The target is an Rv3235 family protein from an unclassified Demequina. Its binding site combines an exposed strand, a neighboring helix and a tryptophan-bearing loop near the N-terminus.

Target sequence: MSAQPLVSTSAAHPWVRPKTQLGNPSPLACTLAKVTAEAVVGGDSLQSIYRWVSPETRQRLEKQRSLARRAGRTPVIAHVQRIRVERVSEDAAEAAVIVNIAGRSRAVAIRLETVHGRWLATHIDVL

The starting design is a 71-residue minibinder with a short strand and three helices: QYVDENFDYPKYQKYKNPVAINWKAYKKAEKKYGEDHPKTLKAYAKFDIKMKAAVAQGFEAADIQQMVIDQ

Modelled complex:
């Protein structure tokens, strides 16, 4: 007897997320904090997180990144040290994420709001 | 009213990063060889193994999909 059913899941995208289900905001908050902290000190592009960040917030962060790059800053890797993510309502979460970057601990303040069943960062401030 | 202070981001990255790497490799193979080519199918199998490993560690597939696949 086979120990498992002969069920094929070889379809191209068997891993499909229901659009009406909000996920845990914590992985996104941590990812946003890491990527933005690296970007504002002149690191890699913000393009990998654009889908989760409002246009206004993207523009502000890109200006910060551009200024850091013109100042000759060297890209460094950020590491998440601590997190506090509070679901302040059914439609909003607020996060404070402490990252270590360039030998310093920095706080990243993030507001997430729901848009079409997905989290969107409407504010990110690297302090 | 819900607060999360214990999310293990380093562990999440340890399991999510291989998913992301293998998803990218799968999409590259799909573009180069087509959906049904043996190299593309092999790349998808590697991605599938890594996603299953992440889920086995208690991470939600939907969260990883949002961060990896929906980019």
């Amino acid at each position: 007897m086979s120990a498992q059913p002969l069920v094929s899941t070889s379809a191209a995208h068997p891993w499909v997320r229901p659009k009406t289900q909000l996920g845990n905001p914590s992985p996104l908050a941590c990812t946003l904090a890491k990527v933005t902290a690296e970007a504002v000190v002149g690191g890699d592009s913000l393009q990998s997180i654009y889908r989760w960040v409002s246009p206004e917030t993207r523009q502000r962060l890109e200006k910060q990144r551009s200024l850091a790059r013109r100042a000759g800053r060297t890209p460094v890797i950020a590491h998440v040290q601590r997190i506090r993510v509070e679901r302040v309502s059914e439609d909003a979460a607020e996060a404070a994420v402490i990252v270590n970057i360039a030998g310093r601990s920095r706080a990243v303040a993030i507001r997430l709001e729901t848009v079409h069943g997905r989290w969107l960062a409407t504010h990110i401030d690297v302090l | 009213q819900y607060v999360d202070e214990n999310f293990d981001y380093p562990k999440y990255q340890k399991y999510k990063n291989p998913v992301a790497i293998n998803w990218k490799a799968y999409k590259k193979a799909e573009k180069k060889y087509g959906e049904d080519h043996p190299k593309t199918l092999k790349a998808y199998a590697k991605f599938d193994i890594k996603m299953k490993a992440a889920v086995a560690q208690g991470f939600e597939a939907a969260d990883i999909q949002q961060m990896v696949i929906d980019q």

All structures and binding effects here are computed rather than measured. Each variant is built on and compared with the best design so far, called the reference.

## Variant 1: Q1W/I69F

Quick check on Q1W/I69F: predicted gain, loss, or wash?

Result: Gain. At the binder's N-terminus, Gln1 makes a backbone hydrogen bond with target Arg87, whereas Trp1 lies against Arg87, Ser89 and Glu90. In binder helix 3, Ile69 only grazes target Trp15, while Phe69 packs against it. Both rings plausibly bury more surface, though neither can be credited separately. Both replacements carry forward.

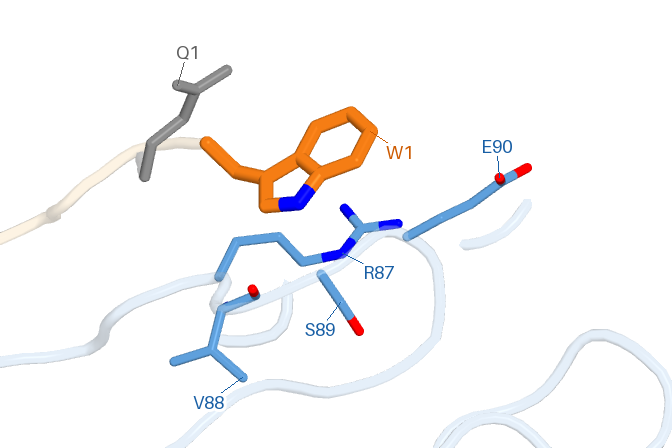
Q1W beside target Arg87, Ser89 and Glu90, with the old side chain gray, the new one orange and target residues blue. Each close-up shows one of several predicted models, with close polar atoms joined by dashes; some don't hold up in repeat predictions, and the text doesn't count them.

## Variant 2: V3P/D4N

What happens to predicted binding with V3P/D4N?

Result: It gets much weaker. In the binder's strand, Pro3 keeps valine's contact with target Arg84 but loses Glu86. Asn4 gives up aspartate's hydrogen bonds to target Ser26 and the Val85 backbone. Binder Tyr2 also unpairs from target Arg87. Proline restricts the backbone and lacks an amide hydrogen, so it may distort the strand, but D4N could contribute too.

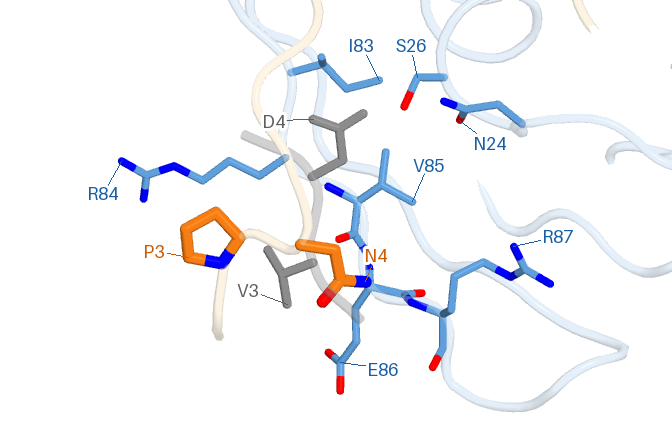
V3P/D4N beside target Ser26 and Arg84 through Arg87.

## Variant 3: E5K/E35F

Does E5K/E35F weaken or strengthen the modelled association?

Result: Weakens it greatly. Both positions sit in binder loops. Glu5 forms a salt bridge with target Arg84, and Lys5 puts a positive charge there instead. Phe35 finds target Gln4, where Glu35 has no lasting partner. Charge repulsion is the likeliest cause, although it is not tested alone.

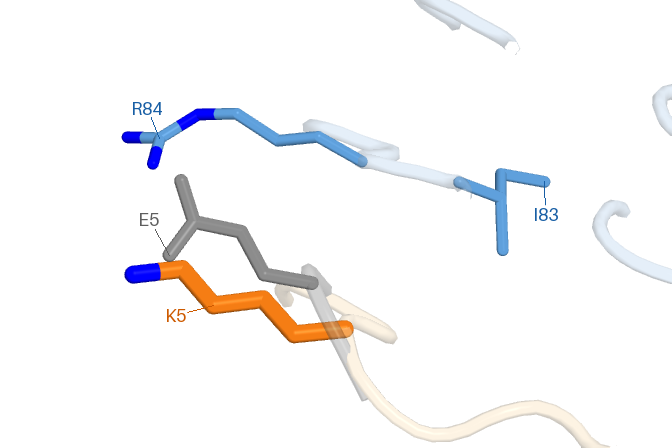
E5K beside target Ile83 and Arg84.

## Variant 4: Y12F

How does Y12F look for binding?

Result: Promising, as predicted binding improves. Either ring at this helix 1 position rests on target Pro27, a nonpolar surface that may suit phenylalanine better. Elsewhere, binder Tyr26 and Asp63 gain hydrogen bonds to target His13 and Asn24 respectively, and binder Met67 reaches Pro27. Y12F joins the reference.

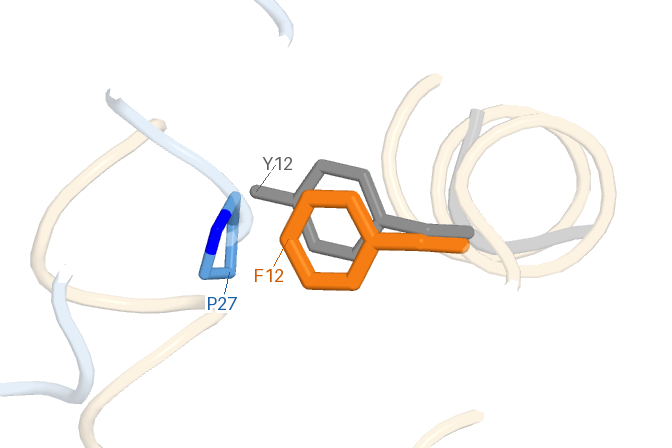
Y12F beside target Pro27.

## Variant 5: K52M/D63S/M67L

Is K52M/D63S/M67L a predicted gain, loss, or wash?

Result: A large loss. In binder helix 2, Met52 loses most of lysine's contact with target Trp15. In helix 3, Ser63 keeps the hydrogen bond to the target's Asn24 backbone but drops aspartate's other contacts with that residue. Leu67 lacks methionine's contacts with target Thr31 and Arg51. New contacts elsewhere apparently fail to compensate, and no single replacement can be blamed.

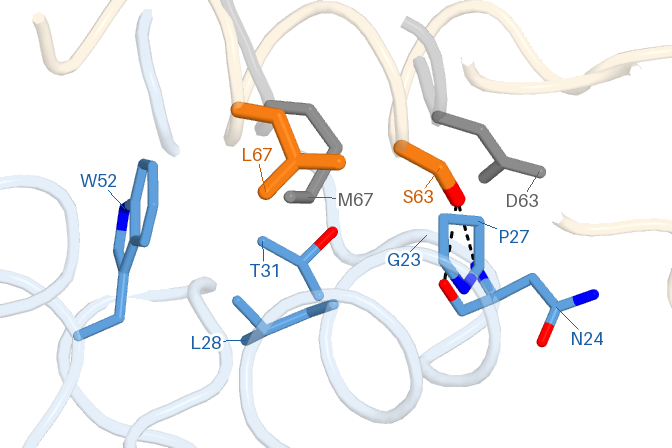
D63S/M67L beside target Asn24, Pro27, Thr31 and Trp52.

## Variant 6: Y9F

What happens to modelled binding if we go with Y9F?

Result: It gets weaker. In binder helix 1, Phe9 still sits against target Cys30, Thr31 and Val80, but cannot make tyrosine's hydrogen bond to Thr31. Binder Trp1 also loses its packing. Unlike the hydroxyl at position 12, this one has a target partner, which may explain its value in this reference.

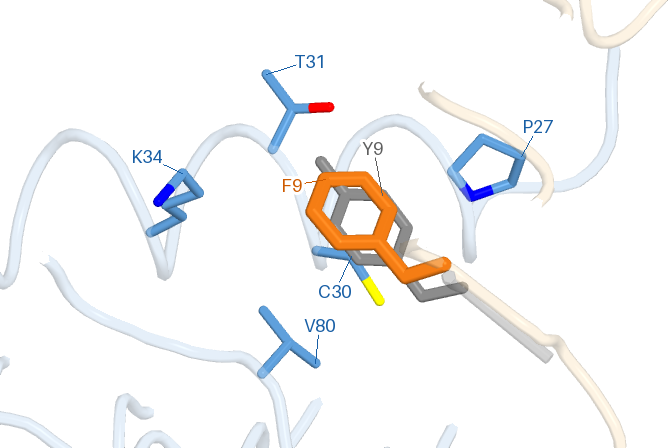
Y9F beside target Cys30, Thr31 and Val80.

## Variant 7: Y26F

Is Y26F expected to weaken or strengthen the association?

Result: Neither. The helix 1 ring stays against target His13 while its hydrogen bond to that residue disappears, as does the salt bridge from binder Asp70 to target Arg118. Some modelled hydrogen bonds seem to contribute little. The reference keeps Tyr26.

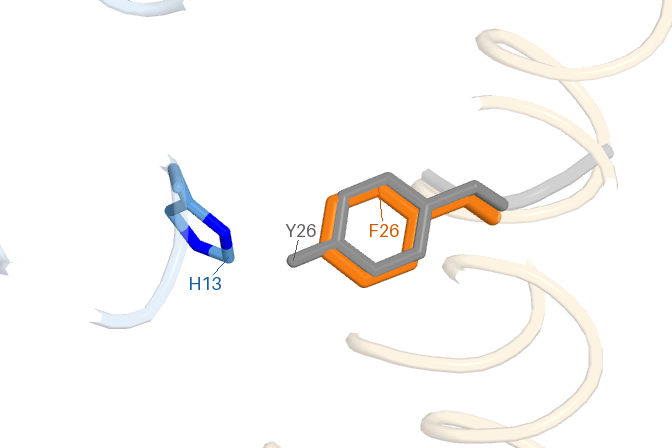
Y26F beside target His13.

## Variant 8: Y2H/D4S/D70S

How does Y2H/D4S/D70S look for binding?

Result: Poor; predicted binding deteriorates. In the binder's strand, His2 loses tyrosine's backbone pairing with target Arg87 and its hydrogen bond to Asn24. Ser4 stays paired with target Val85 but misses Ser26. In helix 3, Ser70 still contacts target Arg51 but cannot replace aspartate's salt bridge to Arg118. Together these losses seem to outweigh a new backbone bond between binder Asn6 and target Ile83.

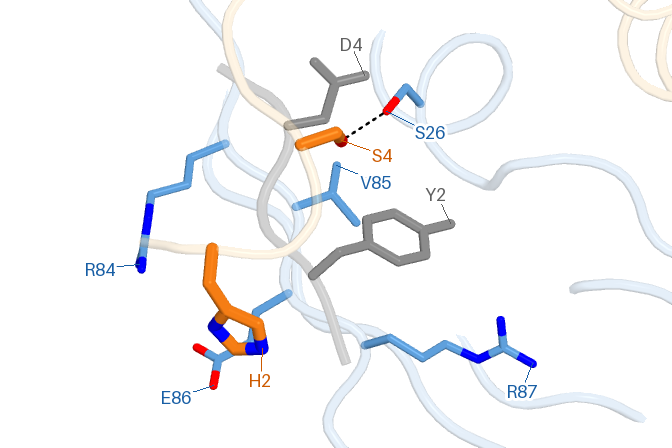
Y2H/D4S beside target Ser26, Val85 and Arg87, with the old binder laid onto the new pose.

## Variant 9: Y9D/E30Y

Quick check on Y9D/E30Y: computed gain, loss, or wash?

Result: A large loss. The binder can no longer be placed reliably, so its new contacts are unknown. Both positions lie in helix 1, where Glu30 has no stable target contact and Tyr9 covers target Cys30, Thr31 and Val80. Swapping that ring for a short, charged group on a largely nonpolar patch is the likelier problem.

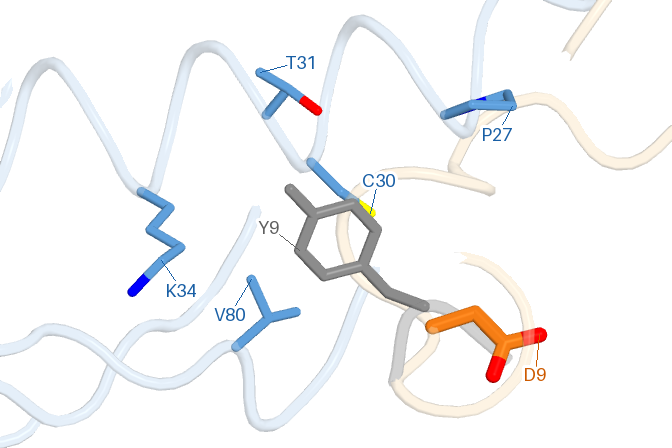
Y9D laid onto the earlier design's pose, beside target Cys30, Thr31 and Val80.

## Variant 10: Y2F/F7W/Y44A

What happens to predicted binding with Y2F/F7W/Y44A?

Result: It falls sharply, and the binder shifts on the target. In its strand, Phe2 retains only tyrosine's backbone pairing with target Arg87. In the following loop, Trp7 keeps phenylalanine's contacts with target Ser26 and Pro27 but loses Ile83. In helix 2, Ala44 removes a ring that brushes target His13 through Trp15. Extra bulk at position 7 or lost support at 44 could explain the shift.

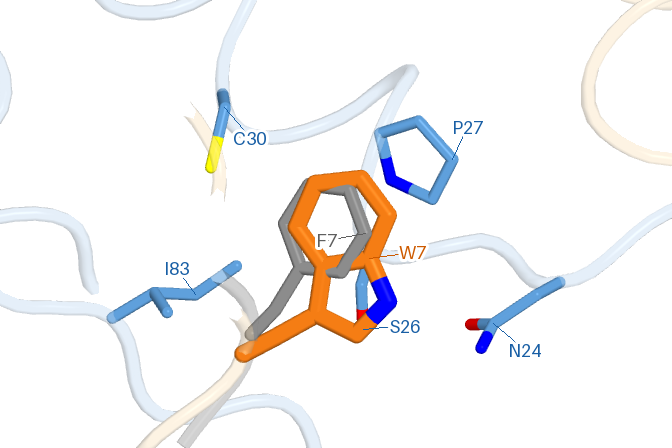
F7W beside target Ser26, Pro27 and Ile83.

## Variant 11: Y9F/E30F

Does Y9F/E30F weaken or strengthen the computed association?

Result: Weakens it. Binder Phe9 again keeps its packing without the hydrogen bond to target Thr31, and the binder's N-terminus loses contacts. Phe30, like the glutamate it replaces, has no steady target partner and does not rescue Y9F.

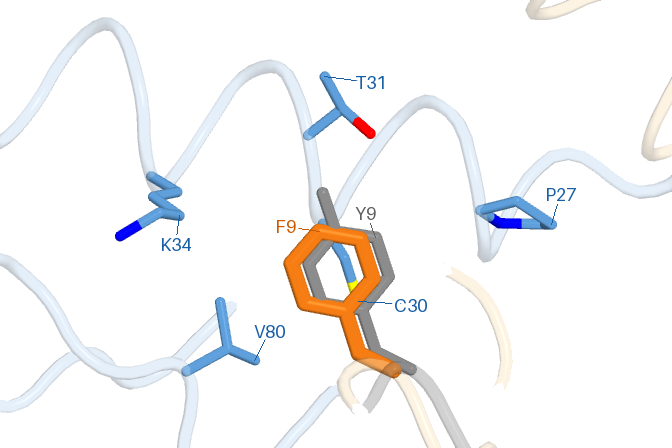
Y9F with target Pro27, Cys30, Thr31 and Val80.

## Variant 12: E30I

How does E30I look for binding?

Result: Unremarkable, with predicted binding roughly unchanged. Neither side chain at this helix 1 position consistently reaches the target. Binder Tyr26 and Asp70 lose polar contacts at no apparent cost. The reference keeps Glu30.

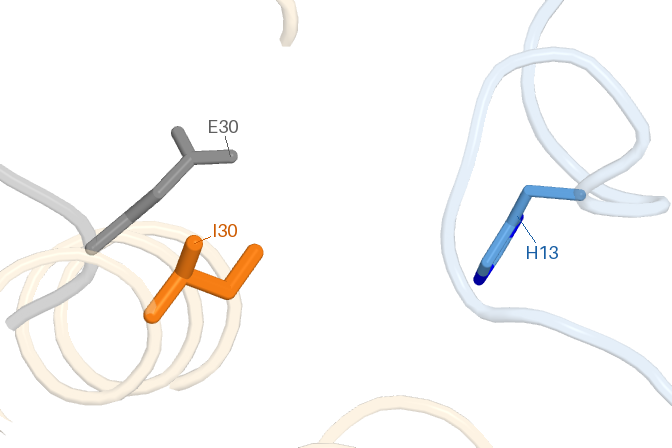
E30I shown with target His13.

## Variant 13: Y2E

Is Y2E a predicted gain, loss, or wash?

Result: A large loss. Binder Tyr2 pairs with and lies against target Arg87 and hydrogen-bonds to Asn24, whereas Glu2 merely grazes target Glu86. Binder Trp1 and Val3 lose packing too. Glutamate favors strands less than an aromatic residue does, and Glu86 may repel it.

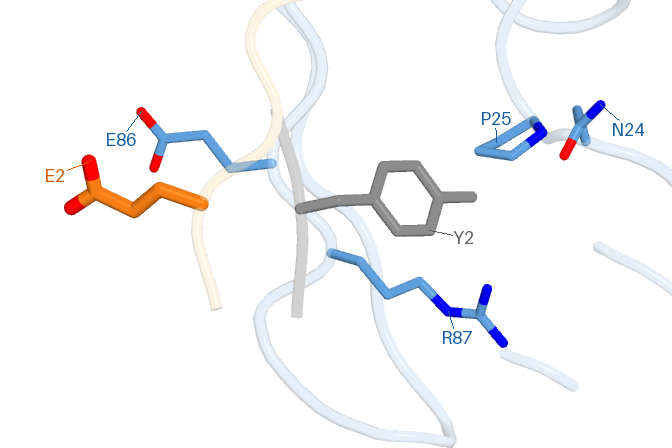
Y2E beside target Asn24, Glu86 and Arg87.

## Variant 14: Y9F/E30W/A54F

What happens to modelled binding if we go with Y9F/E30W/A54F?

Result: It improves. Binder Phe9 keeps the usual packing without the bond to target Thr31. Positions 30 in helix 1 and 54 in helix 2 make no lasting target contact before or after. Helix 3 contacts rearrange: binder Ala61 meets target Arg17, binder Gln65 moves its hydrogen bond from the target's Trp15 backbone to Arg17's, and binder Gln66 meets target Arg118, while binder Asp63 loses contacts.

Since Y9F alone is unfavorable, the gain presumably depends on Trp30, Phe54 or both, perhaps through packing within the binder. Direct contacts do not explain it. All three replacements carry forward.

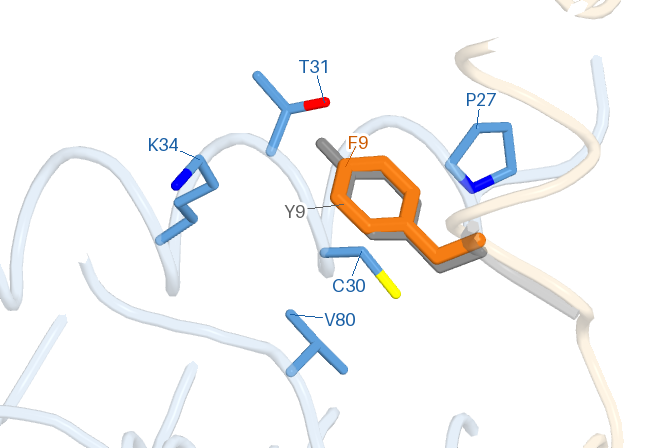
Y9F among target Cys30, Thr31, Lys34 and Val80.

## Variant 15: A61I/D70N

Does A61I/D70N weaken or strengthen the predicted association?

Result: Weakens it. In binder helix 3, Ile61 touches target Trp15 and Arg17 as alanine does, while Asn70 turns the salt bridge with target Arg118 into simple packing. Binder Trp23, Tyr26 and Phe69 lose contacts with the target's Trp15 loop. The salt bridge also disappears harmlessly in variants 7 and 12, so crowding by isoleucine may contribute.

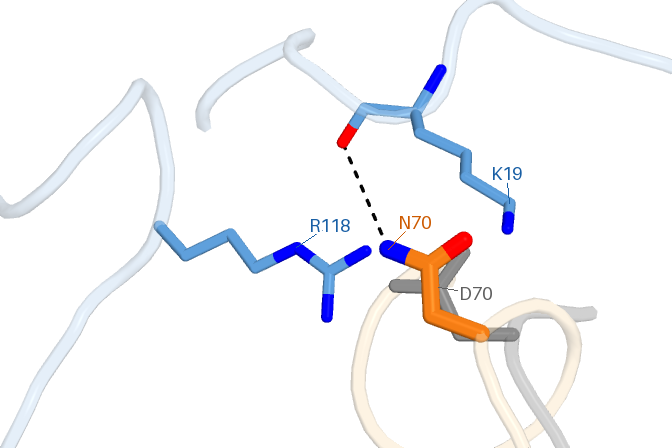
D70N beside target Lys19 and Arg118.

## Variant 16: Y2F

How does Y2F look for binding?

Result: Unremarkable, with little predicted change. Binder Phe2 loses tyrosine's packing against target Arg87 but preserves the backbone pairing, which His2 and Glu2 both lose. That pairing may matter more than the hydroxyl. The reference keeps Tyr2.

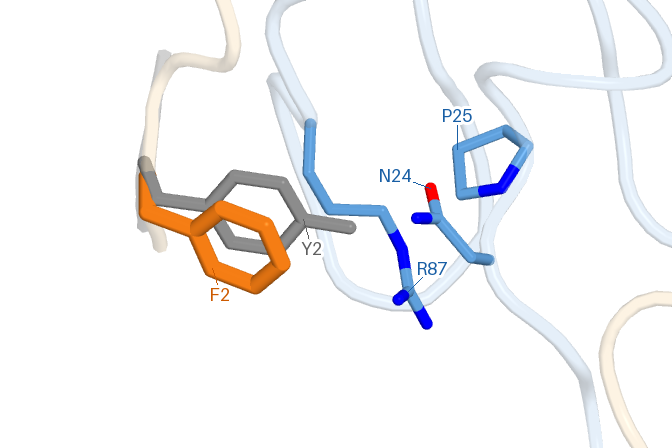
Y2F beside target Asn24, Pro25 and Arg87.

## What the predictions favor

The best design is variant 14, carrying Q1W/Y9F/Y12F/E30W/A54F/I69F. It is predicted to bind far better than the start, with a confidently modelled interface.

Final sequence: WYVDENFDFPKFQKYKNPVAINWKAYKKAWKKYGEDHPKTLKAYAKFDIKMKAFVAQGFEAADIQQMVFDQ

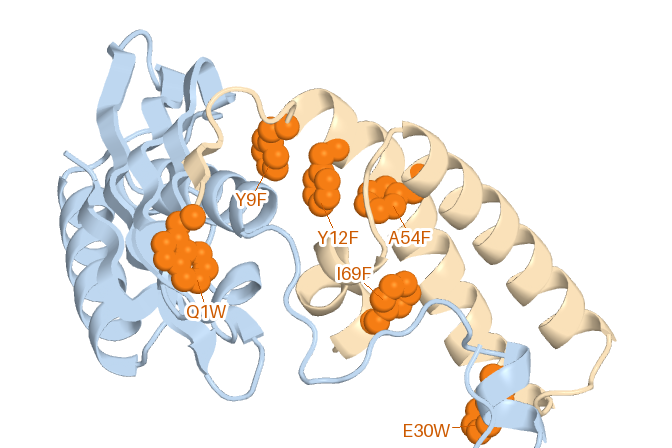
The final complex, with the target pale blue, the binder pale orange and side chains that differ from the start as orange spheres.

The predictions favor a binder strand paired with target Val85 and Arg87, with tyrosine or phenylalanine at binder position 2, followed by Val3, Asp4 for target Ser26, and Glu5 for target Arg84. On the target's helix, they favor binder phenylalanines at 7 and 12 against Pro27, and an aromatic ring at 9. Phe9 succeeds only alongside Trp30 and Phe54.

Target Trp15 is surrounded by binder Phe47, Met51, Lys52, Val55, Ala61 and Phe69, with a hydrogen bond from Asp48, though several of these positions go untested. Phe69 and Trp1 are favored as a pair. Helix 3 also supplies polar Asp63 for target Asn24, flexible Met67 for target Pro27 and Trp52, and acidic Asp70 for target Arg118.

The predictions argue against glutamate at binder position 2. Less directly, combined replacements argue against proline in the strand, positive charge at 5, a short acidic residue at 9, and extra bulk at 7 or 61.